The target is a DUF3127 domain-containing protein from the Bacteroidota/Chlorobiota group, and the sequence used may be one domain of it.

Target sequence: MEITGTITQMLPEKTGNGKNGTWRKQEVILETEGQYKKKICFSFWGDKADTTILRQGATVKISFDLESREFNGKWYTEAKAWRVDPAGNTNSLINTQQPPAYQDYCPPQENTGNAGDDNLPF

Starting minibinder sequence: SEEMRIKRGAEIIIYLLENMNEENEKIVFNMIMKILDNFEVEEIKRIVREILKEGGKKALQKLYDVLADFVEELPPPMFEIMELLEKLLQ

Modelled complex:
């Protein structure tokens, strides 16, 4: 399943150290598009939480599975994300002017000889 | 009684943990979760404390390790139990 929306909140990351390494769970709150905006909590396990894409304010597409489990007579549903992709105008050329790396340097005025009030430093 | 259910739950879990190995770890995890399914979160916290009392930190560490190995399968209330285990273990 896939959904597009805006990350409105990054919940605190949960971590722990088991005998087979560190486990990590990152939860995020996504606000859906449309007239009736809804909030959905998605969980990302381990390296699935791509922090270059998942940030507050980002518009993203989350690929996920729904899974429910019964525990203690109650049903718990989780939206388990397995992929996140950019989906908004985070890279708009109109809003970001990033010319190629470009070096423009003036050679120092070696001359020189005219040292009046020369701003050596500057 | 509730106290006897807590003690019996802890006793059974300690037995499972003492007989756990790499080959049966998933089965042990499932049996533990099936036992805990019969208890409210606050009762599970009391079971954890009883495990510490009767089985020491060794048993508690084994419980943490098996739960951590299957952490993605834990229902949300069990994260309160993971926090308690971490606190009791240090």
């Amino acid at each position: 399943m896939e959904i597009t929306g805006t990350i409105t909140q990054m919940l605190p990351e949960k971590t722990g150290n088991g005998k087979n390494g560190t486990w990590r769970k990152q939860e995020v709150i996504l606000e859906t598009e449309g007239q009736y905006k809804k909030k959905i909590c998605f969980s990302f396990w381990g390296d699935k939480a791509d922090t270059t894409i998942l940030r507050q304010g980002a518009t993203v597409k989350i690929s996920f599975d729904l899974e429910s489990r019964e525990f203690n007579g109650k049903w718990y549903t989780e939206a388990k994300a397995w992929r996140v992709d950019p989906a908004g105008n985070t890279n708009s050329l109109i809003n970001t002017q990033q010319p190629p790396a470009y070096q423009d340097y003036c050679p120092p005025q070696e001359n020189t000889g005219n040292a009046g009030d020369d701003n050596l430093p500057f | 009684s509730e106290e006897m259910r807590i003690k019996r739950g802890a006793e059974i879990i300690i037995y499972l943990l003492e007989n756990m190995n790499e080959e049966n770890e998933k089965i042990v995890f499932n049996m533990i979760m099936k036992i805990l399914d019969n208890f409210e979160v606050e009762e599970i916290k009391r079971i954890v404390r009883e495990i510490l009392k009767e089985g020491g930190k060794k048993a508690l560490q084994k419980l943490y390790d098996v739960l951590a190995d299957f952490v993605e399968e834990l229902p949300p209330p069990m994260f309160e139990i993971m926090e308690l285990l971490e606190k009791l273990l240090q």

All structures and binding changes described here are a model's predictions, not measurements.

The first candidate carries Y64F. Tyr64, in the binder's fourth helix, makes a hydrogen bond to the target's Trp23. Predicted affinity is far lower than for the starting design. Phe64 has no steady contact with the target, and nearby the binder's Asp69 trades its hydrogen bond to the target's Asn20 for one to the backbone of Lys19. Phenylalanine is tyrosine without the hydroxyl, so the likely problem is a polar link removed with no new contact from this side chain to replace it.

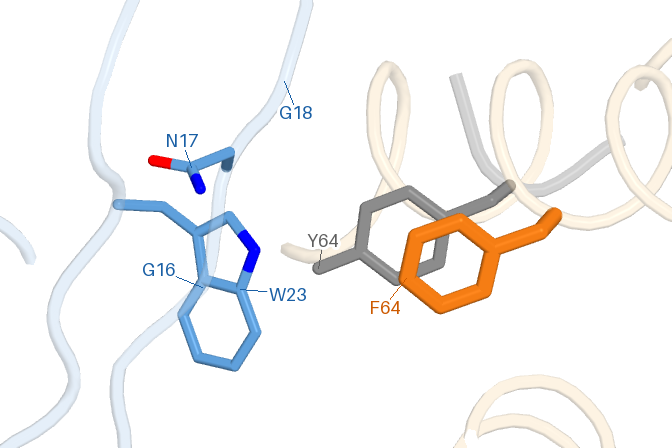
Y64F, with the old side chain in gray, the new one in orange, and the target's Gly16, Asn17, Gly18 and Trp23 in blue. Here and below, any dashes link polar atoms that lie close in one sampled model; the description keeps to bonds found in a majority of the models.

The next mutation is M82P, in the binder's fifth helix, where Met82 rests against the target's Trp23. This candidate ranks worse and is set aside. Pro82 only grazes the tryptophan, and contacts gained elsewhere do not make up the difference. Proline lacks methionine's reach, and it also lacks the backbone NH that a helix uses for hydrogen bonding. Either could contribute.

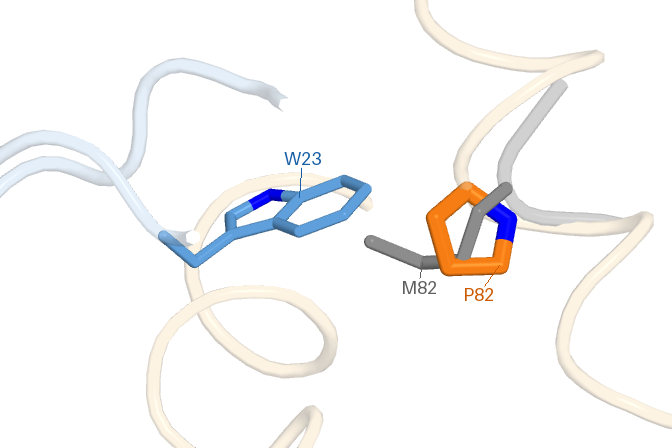
M82P beside the target's Trp23.

D37Y changes the second helix. The binder's Asp37 lies against the target's Phe71 and hydrogen-bonds to the backbone of Asn72. Predicted affinity is about the same, so the starting design stays. Tyr37 still meets Phe71 and bonds to Asn72 from backbone to backbone, while the binder's Met33 loses its contact with Phe71. The larger ring seems to redistribute the packing without improving it.

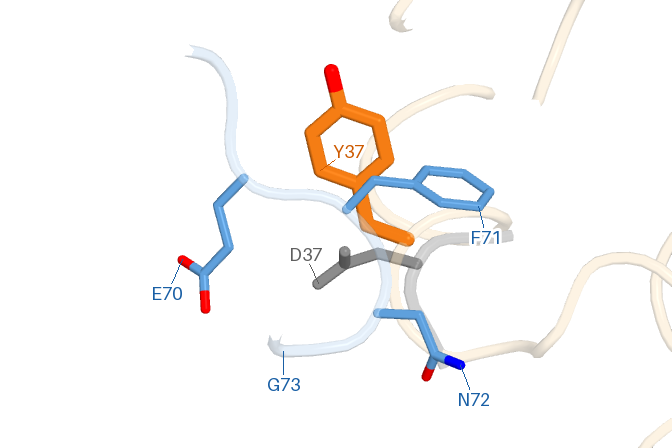
D37Y near the target's Glu70, Phe71, Asn72 and Gly73.

In the loop between the fourth and fifth helices, the binder's Pro75 sits against the target's Arg69 and Phe71. The candidate with P75K ranks far worse. The model cannot place it on the target with confidence, so there are no new contacts to interpret. Proline restricts the backbone and may hold this loop in a shape that fits. Lysine would loosen it and bring a positive charge close to the target's arginine.

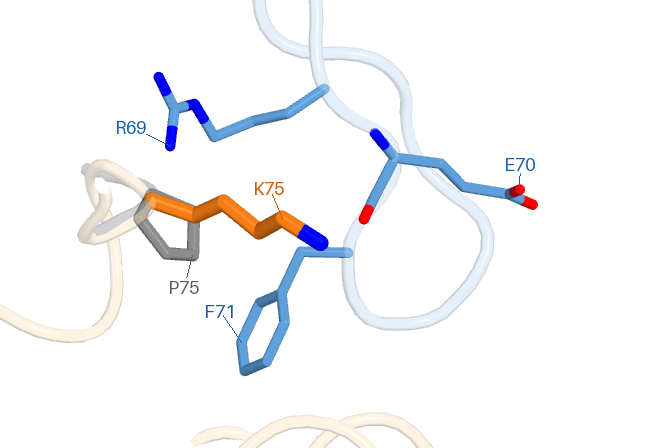
P75K, with the variant laid onto the earlier design's pose, near the target's Arg69, Glu70 and Phe71.

M78L replaces a methionine in the binder's fifth helix that also touches the target's Phe71. The mutation is predicted to be harmless but brings no clear gain, and it is not kept. Leu78 takes over the same contact. Both side chains are nonpolar and similar in size, which probably lets either cover the aromatic ring.

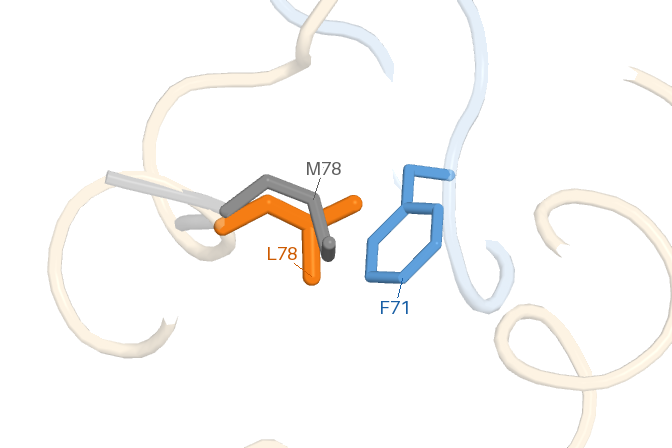
M78L next to the target's Phe71.

D37S returns to the binder's Asp37, with its packing against the target's Phe71 and its hydrogen bond to the Asn72 backbone. This candidate is expected to be a stronger binder and becomes the best design so far. Ser37 keeps the Phe71 contact and makes a backbone-to-backbone bond with Asn72. The binder's Glu72 also gains a backbone hydrogen bond to the target's Arg69, although that bond appears in candidates that do not improve. Tyrosine removed the same charge without benefit, so serine's small size may matter: unlike tyrosine, it leaves the binder's Met33 in contact with Phe71.

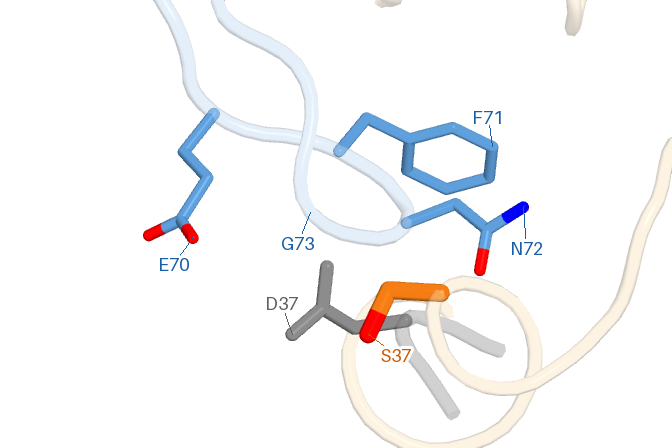
D37S near the target's Glu70, Phe71, Asn72 and Gly73.

With Ser37 in place, the next candidate adds A68W. Ala68, in the binder's fourth helix, only brushes the target's Gly18 and Trp23. Predicted affinity drops sharply. Trp68 does pack against Trp23, but the binder's Asp65 loses its hydrogen bond to the target's Lys19 backbone, and Glu72 loses its bond to the target's Arg69. The bulky ring probably forces the two surfaces to shift. A lightly touching residue does not necessarily have room to grow.

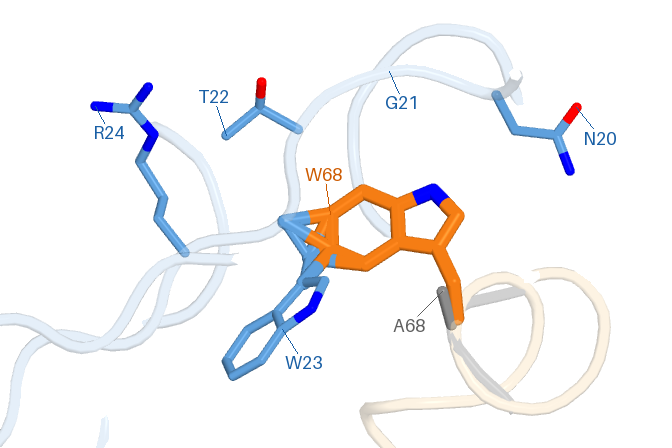
A68W, with the old binder laid onto the new pose, near the target's Asn20, Gly21, Thr22, Trp23 and Arg24.

E83A shortens a glutamate in the binder's fifth helix that has no lasting contact with the target. The candidate ranks about level with the best design so far and is not carried forward. Ala83 makes no steady contact either, and the backbone bond from the binder's Glu72 to the target's Arg69 disappears at no evident cost. Alanine suits a helix, and this side chain apparently contributes little to the interface.

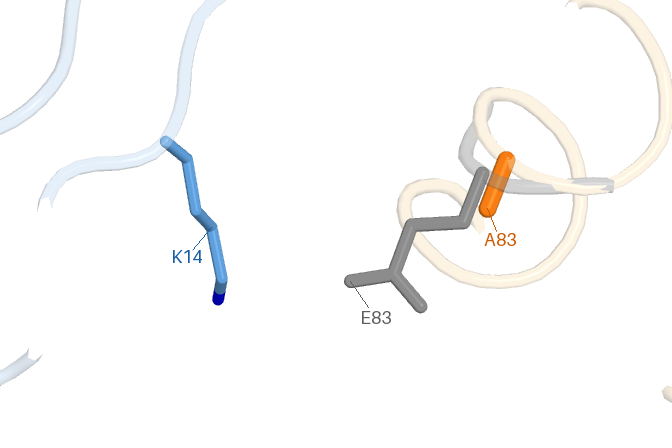
E83A, shown with the target's Lys14.

The binder's Asp65, in the fourth helix, lies against the target's Lys19 and hydrogen-bonds to its backbone. With D65Q, the design is expected to be a much weaker binder. Gln65 hardly reaches Lys19. The binder's Asp69 switches from the target's Asn20 to the Lys19 backbone, and both Tyr64 and Met82 lose their contacts with the target's Trp23. The damage probably comes from this wider loosening around Trp23, more than from the loss of a negative charge as such.

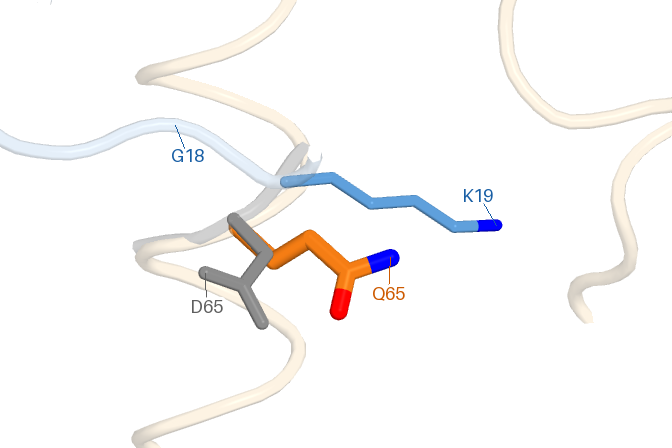
D65Q beside the target's Gly18 and Lys19.

E86I alters the far end of the fifth helix, where the binder's Glu86 lightly touches the target's Thr15, Gly16 and Trp23. Predicted affinity changes little, and glutamate stays. Ile86 just skims Thr15 and Gly16. The binder's Tyr64 gains packing against the target's Asn17, while Asp65 and Asp69 lose their hydrogen bonds to the target's Lys19 and Asn20. This edge of the interface seems able to accept a nonpolar residue without rewarding it.

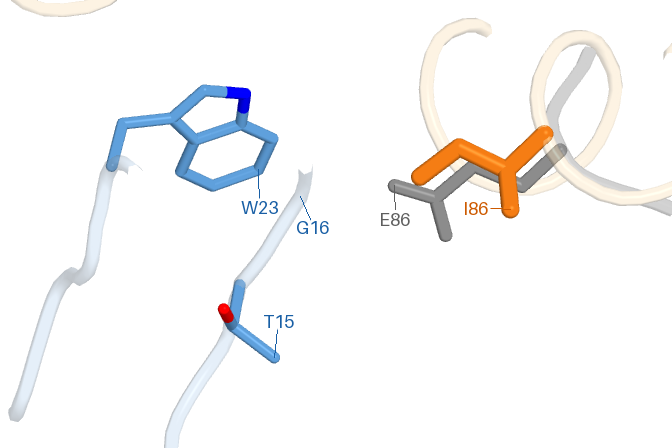
E86I near the target's Thr15, Gly16 and Trp23.

In the third helix, the binder's Ile44 contacts the target's Phe71. The candidate with I44R ranks higher and becomes the best design so far, now carrying both D37S and I44R. Arg44 still packs against Phe71, but the binder's Leu36 loses its packing there, and Ser37 and Phe39 lose their backbone bonds to the target's Asn72. These contacts do not explain the gain. Arginine can lay its long chain or its flat, charged tip against an aromatic ring, which is one possible reason it suits this spot.

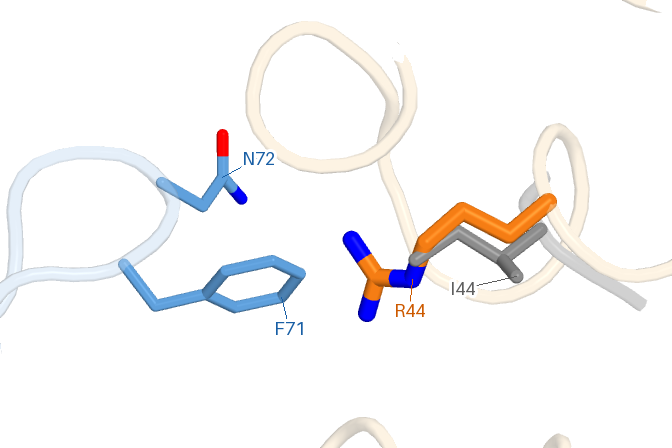
I44R beside the target's Phe71 and Asn72.

E40Y falls in the loop between the binder's second and third helices, where Glu40 hydrogen-bonds to the target's Asn72. The mutation is predicted to be neutral and is left out. Tyr40 packs against Asn72 in place of the hydrogen bond. The two kinds of contact appear roughly interchangeable here, perhaps because a hydrogen bond at an exposed loop must compete with water.

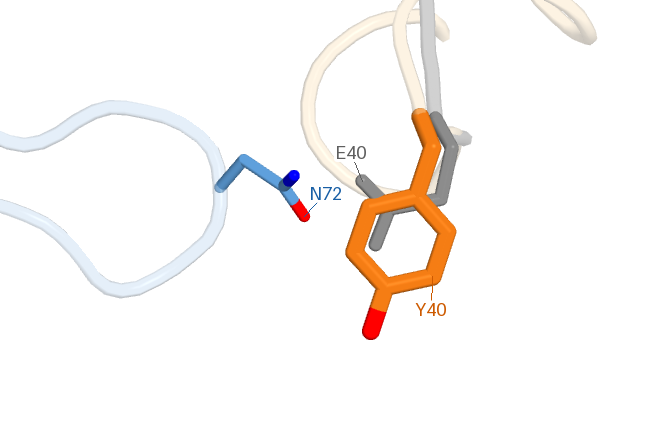
E40Y next to the target's Asn72.

Leu36, in the binder's second helix, now makes only glancing contact with the target's Phe71. L36M leaves the ranking essentially unchanged and is not adopted. Met36 does reach the ring, and elsewhere the target's Lys14 gains packing from the binder's Phe79 and a salt bridge with Glu83. Phe71 is already well covered, which may limit the value of another neighbor. Extra contacts in a model need not raise predicted affinity.

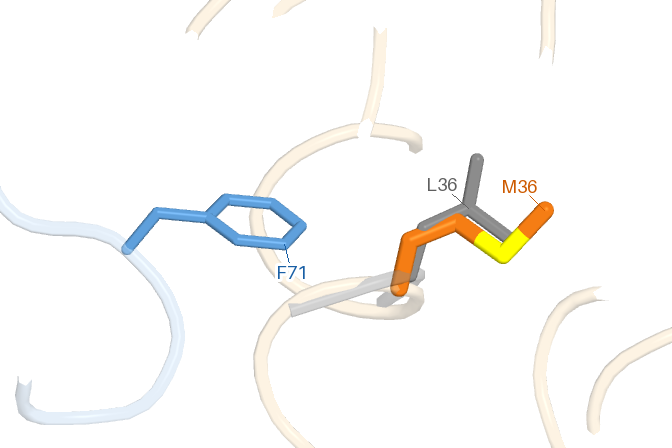
L36M beside the target's Phe71.

E72Y changes a residue of the binder's fourth helix that rests on the target's Trp45 and makes a backbone hydrogen bond to Lys80. This candidate ranks far lower. Tyr72 keeps both interactions and adds packing against Lys80. Farther along the helix, however, Tyr64 loses its bond to the target's Trp23, and Asp65 gives way to the binder's Glu25 and Asp69 at the target's Lys19. The ring may displace the helix, and the lost negative charge may have complemented the target's nearby Lys80 and Arg69.

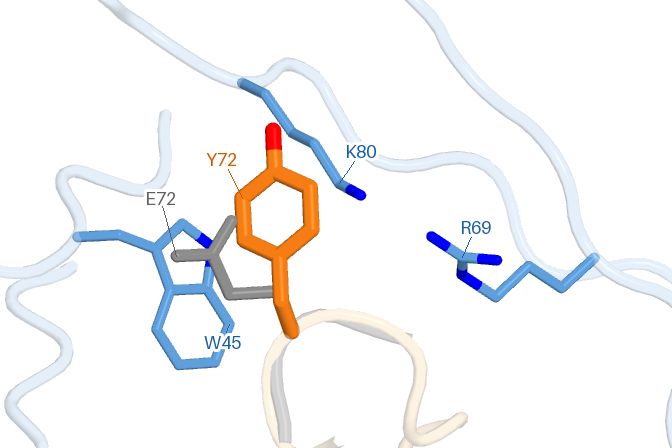
E72Y among the target's Trp45, Arg69 and Lys80.

N38Q lengthens a side chain in the binder's second helix that only just meets the target's Asn72. Predicted affinity holds steady, and so does the best design so far. Gln38 is equally marginal. Keeping the amide and adding one carbon at the rim of the interface probably changes little that the target can sense.

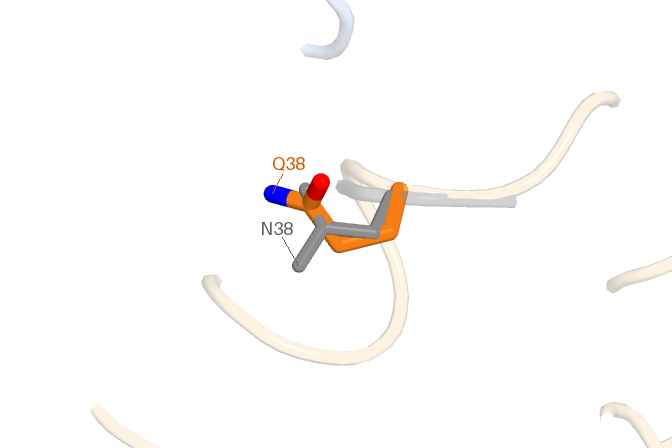
N38Q, with no target residue close enough to be drawn.

E86K reverses the charge of the binder's Glu86, which brushes the target's Thr15, Gly16 and Trp23. The mutation is predicted to be very harmful. Lys86 bonds to the Thr15 backbone, and the surrounding contacts rearrange. The binder's Tyr64 moves its hydrogen bond from the target's Trp23 to the Asn17 backbone, and Asp65 and Asp69 lose their bonds to the target's Lys19 and Asn20. Isoleucine lost those last bonds without penalty, so likelier causes are the shift of Tyr64 and a positive charge facing a lysine-rich stretch of the target.

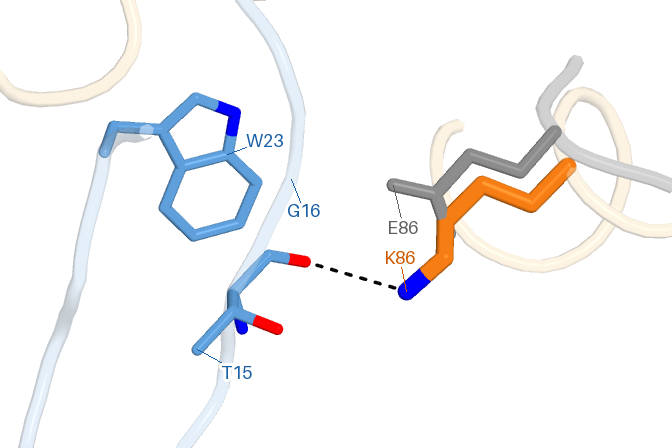
E86K near the target's Thr15, Gly16 and Trp23.

Y64R revisits the binder's Tyr64 and its hydrogen bond to the target's Trp23. The candidate ranks about the same as the best design so far, which keeps its tyrosine. Arg64 packs against the target's Asn17, and the binder's Glu86 gains hydrogen bonds to that same residue, while Asp69 lets go of the target's Asn20. The bond to Trp23 is therefore dispensable in this model. New contacts with Asn17 may supply the compensation that phenylalanine lacked, though the two mutations were made in different backgrounds.

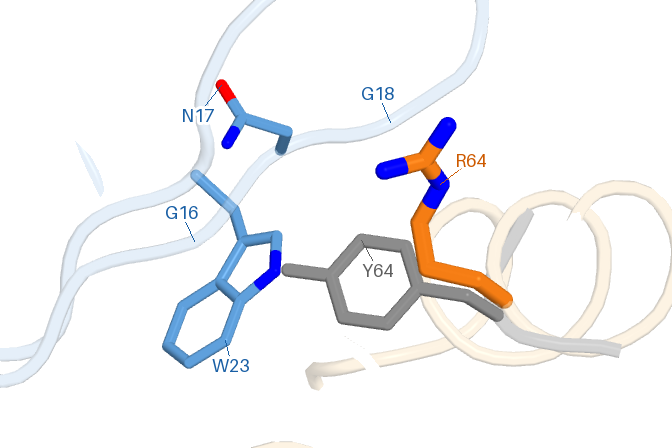
Y64R near the target's Gly16, Asn17, Gly18 and Trp23.

D65Y replaces the binder's Asp65, which packs against the target's Lys19 and bonds to its backbone. Predicted affinity is about unchanged, and the mutation is not kept. Tyr65 lies against the target's Gly18 and Lys19 without the hydrogen bond, and the binder's Asp69 loses its bond to Asn20. Unlike glutamine, tyrosine stays in close contact with the target's loop and leaves the Trp23 contacts intact. This suggests that packing can stand in for aspartate's charge and hydrogen bond.

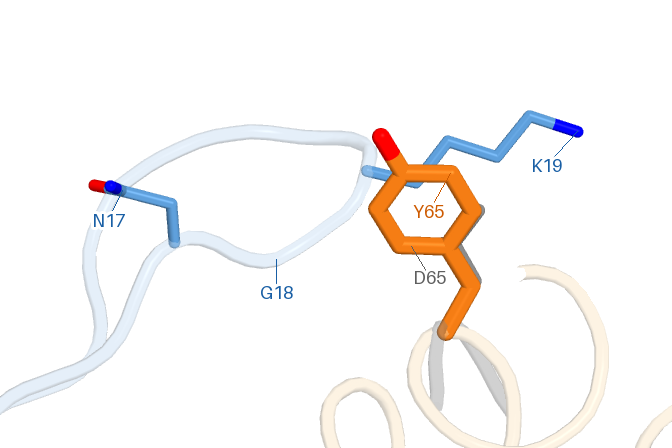
D65Y beside the target's Asn17, Gly18 and Lys19.

The best design overall carries D37S and I44R. It ranks far better than the starting design, and its predicted interface is confident.

Final sequence: SEEMRIKRGAEIIIYLLENMNEENEKIVFNMIMKILSNFEVEERKRIVREILKEGGKKALQKLYDVLADFVEELPPPMFEIMELLEKLLQ

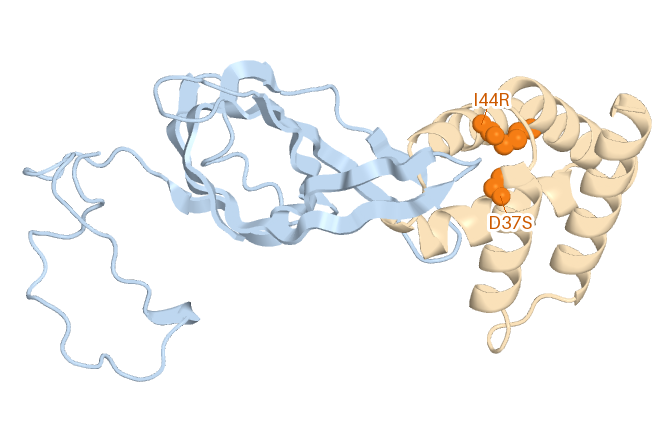
The final complex, with the target in pale blue, the binder in pale orange, and the side chains that differ from the start as orange spheres.

The predictions favor a binder that covers two aromatic patches on this target. Around the target's Phe71, the binder places Met33, Ser37, Arg44, Pro75, Pro77 and Met78, with Pro76 and Pro77 also meeting the target's Tyr76. Both gains arise at this patch, from a small serine at position 37 and an arginine at 44. Position 75 favors proline over lysine, while 78 accepts methionine or leucine. At the target's Trp23 and Trp45, the binder's Val71 and Phe79 supply nonpolar packing, joined by Met82 on the former and Glu72 on the latter.

Along the target's Asn17 to Asn20, the predictions allow more than one solution, provided contact is maintained: tyrosine or arginine at binder position 64, and aspartate or tyrosine at 65. The binder's positions 36, 38, 40 and 83 tolerate the mutations tried but gain nothing from them. The models argue against bulky rings at 68 and 72, phenylalanine at 64, glutamine at 65, proline at 82 and lysine at 86. Most of these disturb the binder's existing contacts with the target's Trp23 or Lys19, and the new contacts they bring do not repay the loss in predicted affinity.